# Editing a minibinder against an SRPBCC domain protein

A binder for this site must cover nonpolar side chains without stranding the charges and backbone groups beside them. The target, an SRPBCC domain-containing protein from the Terrabacteria group, presents a helical face bordered by strands and loops, and the starting design is a 63-residue minibinder. All structures and outcomes below are computed predictions, untested by experiment.

Target sequence: MKDWREFRLRVFVDRSQEAVFSAWVRSGELERWFLTKAEYYDKEGKPLDPAESAVRGCTYRWEWVEGTIEKGSILTSDGFGSLAFSFGDGCTVALTLARLDGRTAIELLQSHVMTDVDRRERFYVDCLQGWTFYLANLKSVLEGGLDLREKEPVGAHLVNV

Starting binder: MEDRIKMLLLIAQNDDALRLYVAFRQAVRDGEEPDEAGVEELKAFFKENGISDEAIDEFFESR

Folding the sequences together gives this model.
């Protein structure tokens, strides 16, 4: 790992681009593979319905099974293949979807803008491990497979990483 | 990259690896014996990709 400021992941899902994009921007979808509780809010702070798609200017509250909560914003969205959101402490996650060989390719780029070198490497590794697991789970769930998540906290152990 | 991350990425990027891992996880979740042939096939795939026997054993024991 030469650049602690960013990493890229790429996976393929044998489902339509619309289904894959919806899995990220609808809170009801996020709860199927990623989160225990997902909320999106419009620019006035009103909660979106679980089937409503988040757009630029929406904010989010994401809660994982371990009780971790992230809050952030949808920074850009074209509504079909490009999405970026703030994440963690000063990071951006950008998703690009494309049709390739009859499947949907997902490219995830996480960029770290923080300069705190003492926390950067650990945060990088934790995020890379987590995104890798959850992208595998997204593929499994969307393609009709098993939800791979542990659904209960196990003491102080990290789950789903 | 840690060996666990490498194995998760191999699973995420390979249809057959994901299918075999899903079957393993389903069996464990259901309290059933995993299909031995399927588990050995997935382990062989990890070995072909340079993952040590020790890391592979730990991966399957952790889940």
């Amino acid at each position: 790992m030469k650049d602690w400021r960013e990493f890229r992941l790429r996976v393929f899902v044998d489902r339509s681009q619309e289904a894959v994009f919806s899995a990220w921007v609808r809170s009801g979808e996020l709860e199927r593979w990623f989160l225990t509780k997902a909320e999106y809010y419009d620019k006035e702070g009103k909660p979106l319905d679980p089937a409503e798609s988040a757009v630029r200017g929406c904010t989010y509250r994401w809660e994982w099974v371990e009780g971790t909560i992230e809050k952030g914003s949808i920074l850009t969205s074209d509504g079909f293949g490009s999405l970026a959101f703030s994440f963690g402490d000063g990071c951006t996650v950008a998703l690009t979807l494309a049709r390739l060989d009859g499947r949907t390719a997902i490219e995830l780029l996480q960029s770290h803008v923080m300069t705190d070198v003492d926390r950067r490497e650990r945060f990088y590794v934790d995020c890379l491990q987590g995104w890798t697991f959850y992208l595998a789970n997204l593929k499994s769930v969307l393609e009709g497979g098993l939800d791979l998540r542990e659904k209960e906290p196990v003491g102080a152990h990290l789950v789903n990483v | 990259m840690e060996d666990r991350i490498k194995m998760l990425l191999l699973i995420a990027q390979n249809d057959d690896a994901l299918r075999l891992y899903v079957a393993f996880r389903q069996a464990v979740r259901d309290g059933e014996e995993p299909d031995e042939a399927g588990v050995e096939e997935l382990k062989a795939f990890f070995k072909e990709n340079g993952i040590s026997d020790e890391a592979i054993d730990e991966f399957f024991e952790s889940r």

The binder's first helix lays I5, L8, L9 and A12 along the target helix between L128 and A136. Its second helix runs from D15, paired with target R103 and K139, to R25 and R29, which hydrogen-bond to the backbone of the target loop spanning L146 to R149. Edits always refer to the binder, and each variant is compared with its parent, the best design so far.

## A12Y/R25Q

Computationally, A12Y/R25Q binds far less favorably than the parent. A12 rests on target A136, while R25 lies against target L148 and hydrogen-bonds to its backbone. Tyrosine may be too large to replace a methyl group here, but the variant has no reliable placement in which to check this.

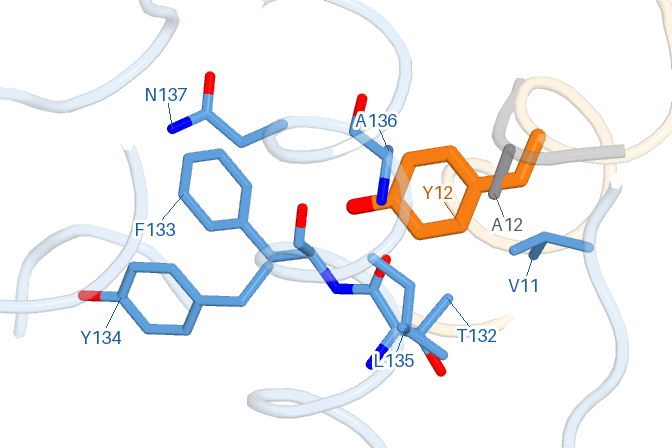
A12Y overlaid on the parent's pose near target T132 and A136, with the old side chain gray, the new one orange and target residues blue. The close-ups each come from a single predicted structure, whose polar contacts are dashed; the text goes by what most predictions agree on, which may be fewer bonds.

## L8P/R25K

For L8P/R25K, the model expects binding to fall sharply, and it finds no convincing complex. L8 covers target T132 and F133. Proline offers less nonpolar surface and lacks the amide hydrogen a helix needs, making it a plausible cause, although the change at R25 may contribute.

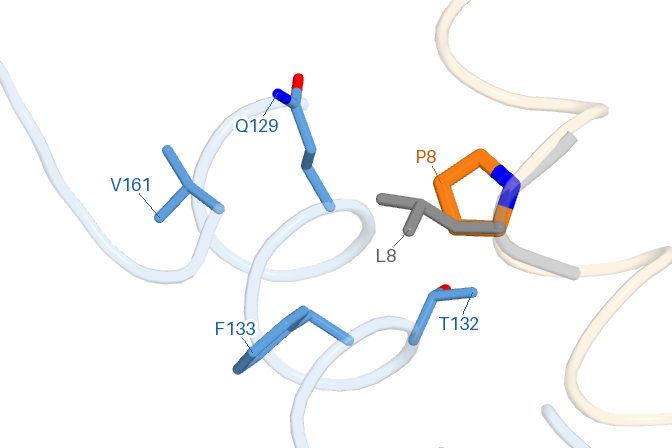
L8P overlaid on the parent's pose near target T132 and F133.

## L9F/A12V

With L9F/A12V in place, predicted engagement is much worse than the parent's. Binder L9 and A12 sit a turn apart, on target T132 and A136. Both edits stay nonpolar, so side-chain shape may be at fault, but the docking is too uncertain to tell.

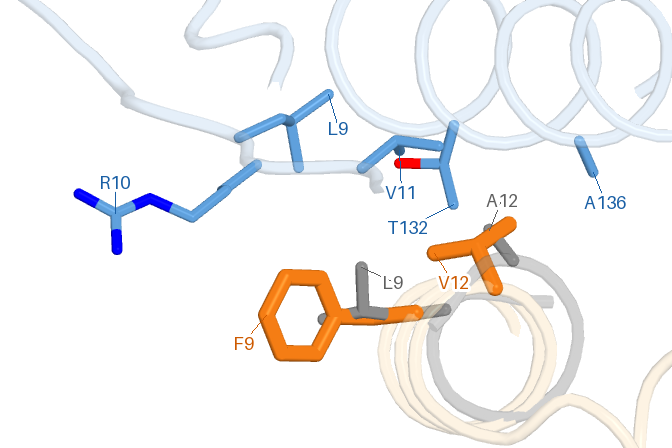
L9F and A12V beside target V11, T132 and A136.

## L9A/R25L

The L9A/R25L variant is predicted to bind far more weakly, with no settled orientation. Alanine removes most of the side chain that meets target T132, and leucine cannot hydrogen-bond through its side chain to target L148. Their separate costs are unknown.

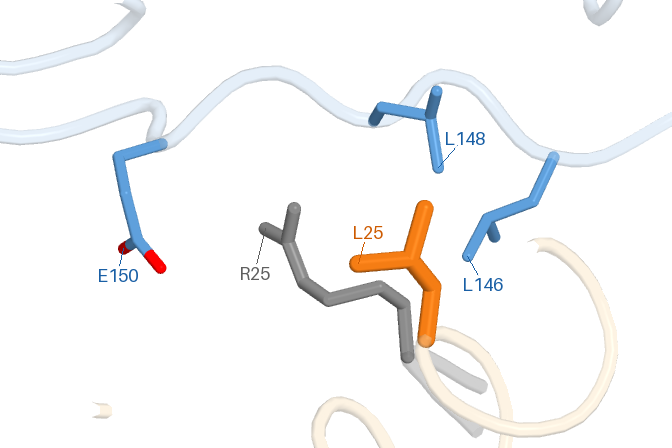
R25L overlaid on the parent's pose near target L146, L148 and E150.

## I5D/R29Y

Modelled binding drops steeply for I5D/R29Y, and no dependable interface emerges. Aspartate puts a charge where I5 meets target L128 and Q129, probably an expensive place to shed water. Tyrosine replaces an arginine that leans on target L146 and hydrogen-bonds to the backbone of D147 and R149.

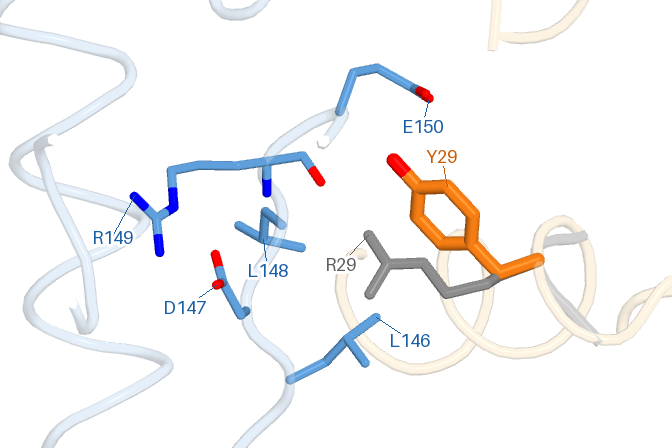
R29Y overlaid on the parent's pose near target L146, D147 and R149.

## L18F/R29K

With L18F/R29K, the target is predicted to be engaged less well. F18 keeps leucine's contacts with target K139 and S140 and also reaches A136. K29 still touches target L146 but loses both backbone partners, suggesting that charge alone cannot replace arginine's broad hydrogen-bonding group.

The first helix changes too. Binder L9 gains the target's own L9, but A12 loses target A136 and R4 loses its hydrogen bond to the backbone of target V161.

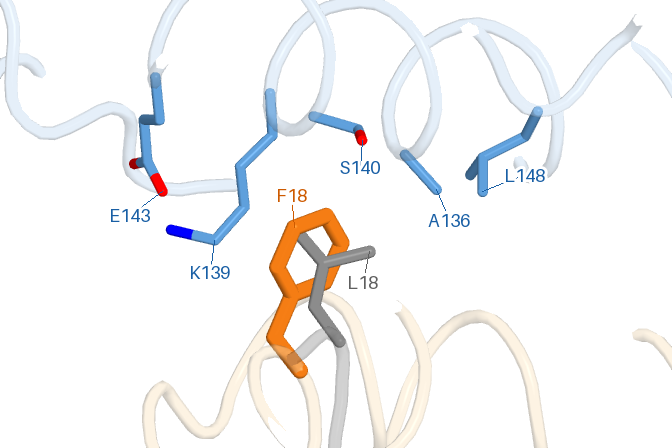
L18F beside target A136, K139 and S140.

## Q13V/R29Y

Computationally, Q13V/R29Y compares very poorly with the parent and cannot be placed with confidence. Valine cannot make Q13's hydrogen bond to the backbone of target R10. The recurrence of R29Y in a second large loss casts suspicion on it without isolating it.

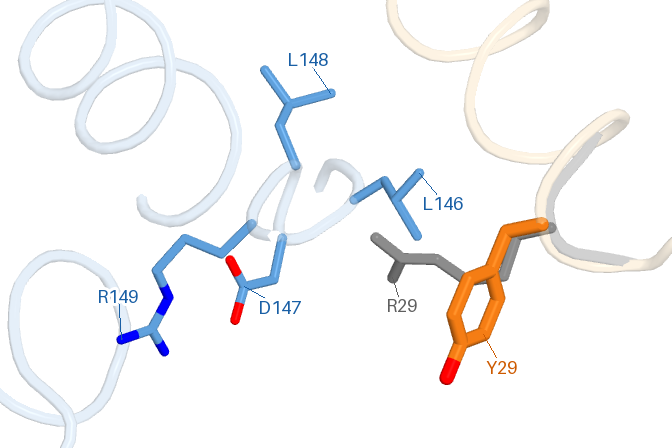
R29Y overlaid on the parent's pose beside target L146 through R149.

## E2A/Y21Q/R63K

For E2A/Y21Q/R63K, the model expects much weaker binding and leaves the arrangement unresolved. E2 only grazes target V125 and Q129, and R63 only brushes V161. Y21 rests on target L148, so losing its ring is the likeliest explanation.

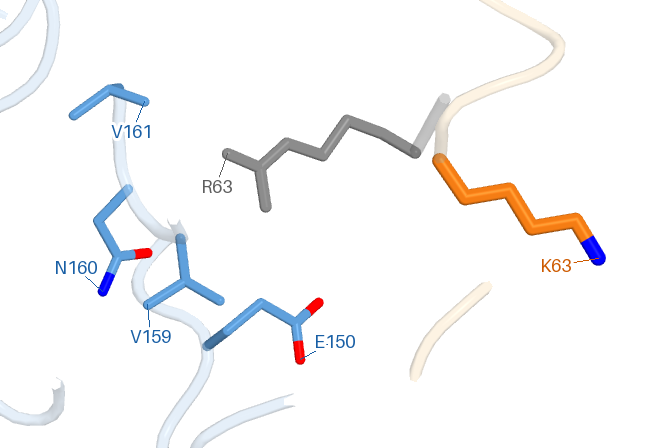
R63K overlaid on the parent's pose near target V159 and V161.

## E2T/E33P

With E2T/E33P in place, predicted engagement improves, and this variant becomes the parent. T2 skims target V125 and Q129 as glutamate does, and position 33 has no persistent target contact before or after. These contacts do not explain the gain, though proline might stiffen its binder loop.

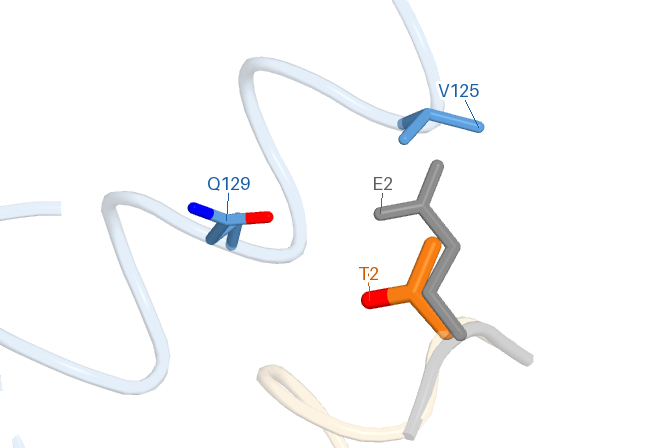
E2T beside target V125 and Q129.

## I11L/A12I/R25N

Computationally, I11L/A12I/R25N binds more favorably than the parent, and all three edits are carried forward. Alanine at position 12 touches only target A136, whereas isoleucine also reaches V11 and T132, spanning strand and helix. This wider nonpolar contact plausibly drives the gain, though no variant isolates it. Position 11 makes no steady target contact with either residue.

N25 stays against target L148 but gives up arginine's backbone hydrogen bond and its salt bridge to target E150 in the parent. Q13 loses its bond to target R10, L18 leaves target S140, and D15 is no longer close to the like charge of target E143.

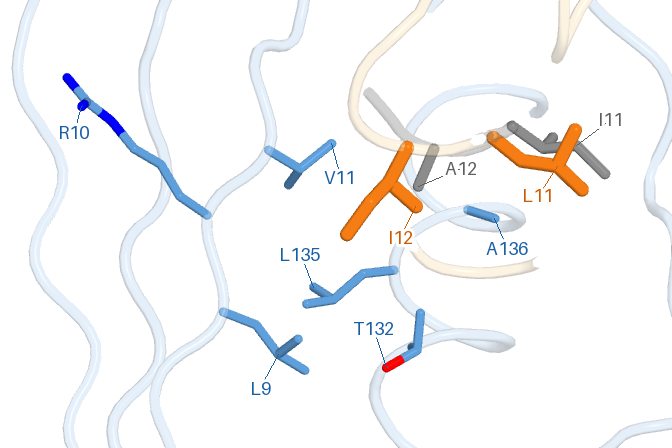
I11L and A12I near target V11, T132 and A136.

## T2N/L8W/R63T

For T2N/L8W/R63T, the model expects a large fall in binding. W8 adds target A136 and L148 to leucine's partners, and N25 gains target L146. However, T63 loses the hydrogen bond that the parent's R63 makes to the backbone of target L148, R4 leaves target Q129, and N2 grazes only Q129. The extra contacts apparently do not compensate, and tryptophan may crowd the interface.

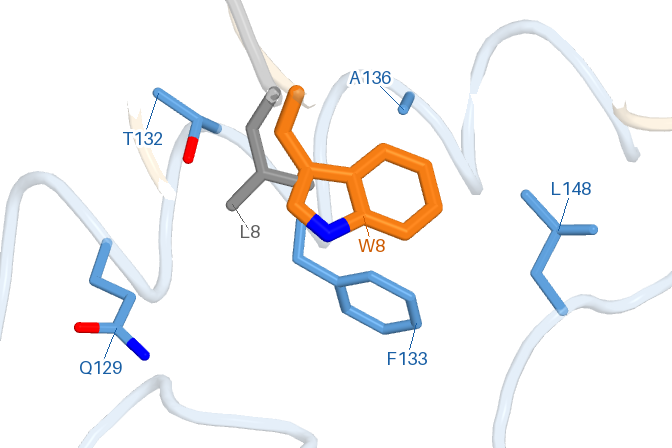
L8W beside target T132, F133, A136 and L148.

## R4H/I12W

With R4H/I12W, predicted engagement is far poorer and the binder's position is uncertain. Histidine may be too short to reproduce R4's bond to target V161. Tryptophan, like tyrosine earlier, may overfill the space at position 12.

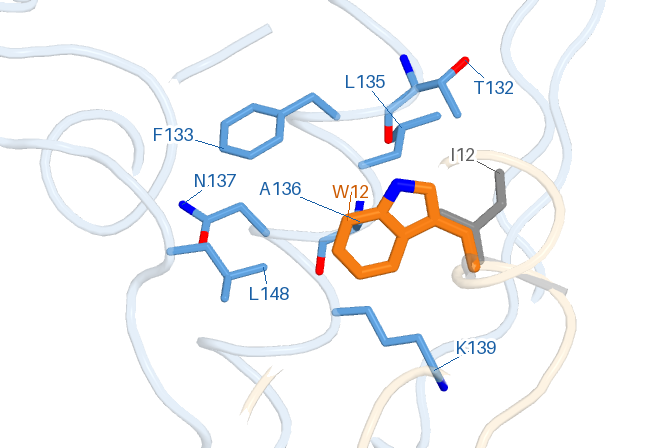
I12W overlaid on the parent's pose near target T132, L135 and A136.

## Q26L/R29Q/R63E

Computed binding is much less favorable for Q26L/R29Q/R63E, with no credible docking. Q26 and R29 both lie on target L146. Removing R29 and R63 together takes away two hydrogen-bond donors to that loop's backbone, a likely cost since glutamine is shorter and glutamate accepts such bonds rather than donating them.

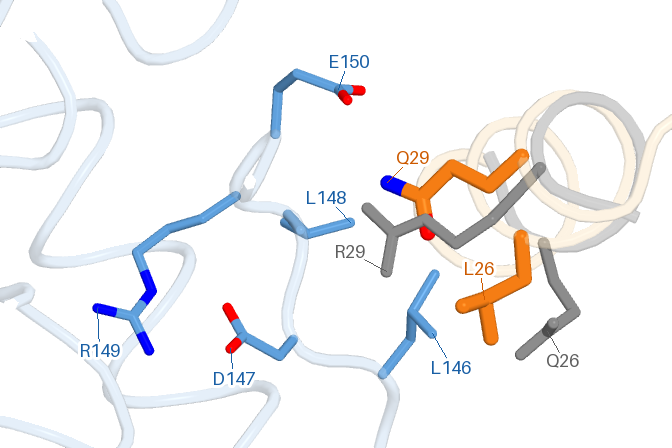
Q26L and R29Q overlaid on the parent's pose near target L146 through E150.

## R4L/L18T/V22S

The model expects R4L/L18T/V22S to weaken binding greatly and gives no trustworthy geometry. Leucine cannot supply R4's hydrogen bond to target V161. The other edits reduce nonpolar surface where L18 meets target K139 and V22 lightly touches S140, L146 and L148.

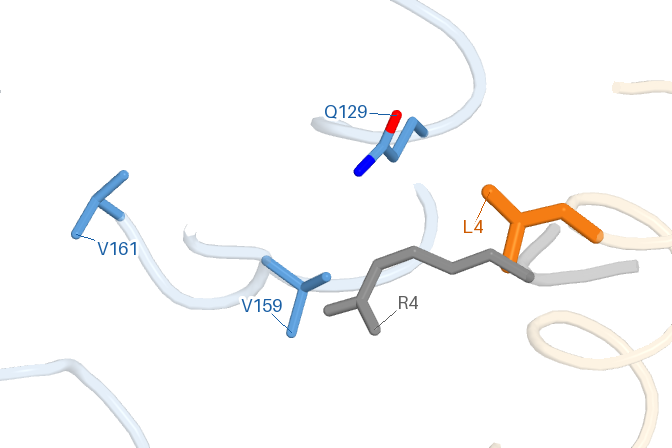
R4L beside target Q129, V159 and V161.

## I12Q/N25L/R29W

With I12Q/N25L/R29W in place, the target is predicted to be engaged far less well, in no definite orientation. Glutamine brings a polar amide to I12's largely nonpolar patch, while leucine and tryptophan replace polar residues along target L146 to R149. Either mismatch could be responsible.

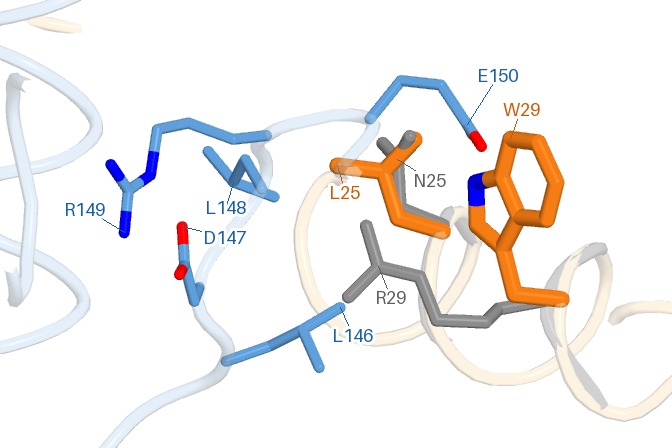
N25L and R29W overlaid on the parent's pose near target L146 through R149.

## I12V/V22A/Q26N

Computationally, I12V/V22A/Q26N falls far short of the parent and yields no assured complex. Each edit shortens a side chain, at target V11, T132 and A136 for position 12 and around L146 for the others. Several small gaps may add up.

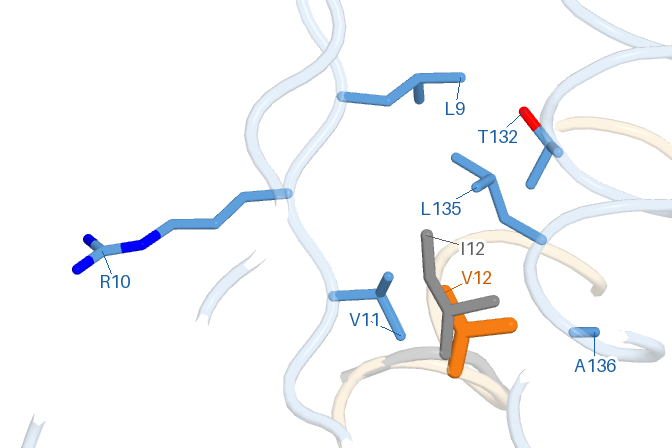
I12V overlaid on the parent's pose near target V11, T132 and A136.

## D15E/E40R

For D15E/E40R, the model expects binding to fall heavily, with no reliable pose. Glutamate keeps D15's charge, but its extra carbon may misalign the salt bridges to target R103 and K139. E40 has no lasting target contact, though reversing its charge could affect the binder itself.

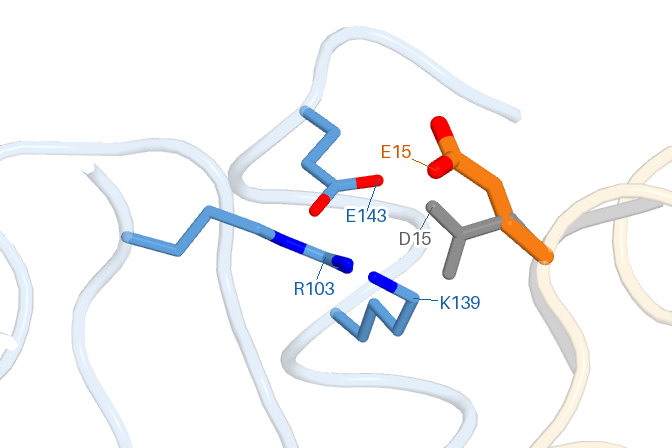
D15E overlaid on the parent's pose near target R103, K139 and E143.

## What the target asks of a binder

The best design carries E2T/I11L/A12I/R25N/E33P. It is predicted to bind far better than the starting design, with a confidently modelled interface.

Final binder: MTDRIKMLLLLIQNDDALRLYVAFNQAVRDGEPPDEAGVEELKAFFKENGISDEAIDEFFESR

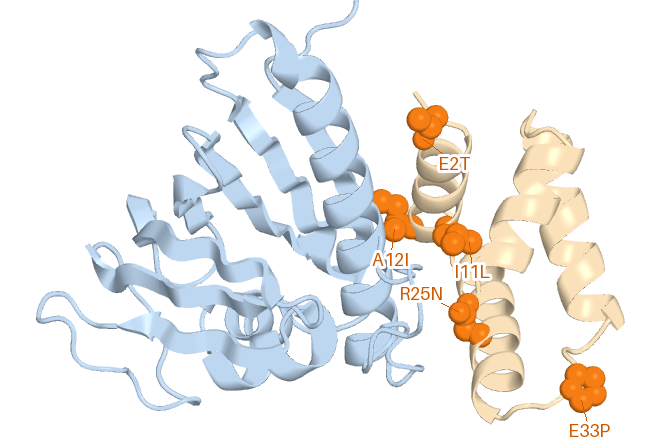
The final complex, with the target pale blue, the binder pale orange and side chains that differ from the start as orange spheres.

Because every variant combines edits, preferences at single positions remain inferences. The predictions favor an aliphatic face of binder I5, L8, L9 and I12 against the target helix from L128 to A136, with I12 also reaching target V11. Around it, they favor arginines at binder positions 4, 29 and 63, donating hydrogen bonds to the backbone of target V161, D147/R149 and L148, respectively. Aspartate at binder position 15 pairs with target R103 and K139, while L18, N25 and Q26 rest on target K139, L148 and L146. Position 25 does not need arginine, at least alongside L11 and I12.

The predictions disfavor aromatic bulk, proline or charge on the aliphatic face, shortening several contacting side chains at once, and replacing R4, D15, Y21 or R29, even with a residue of the same charge.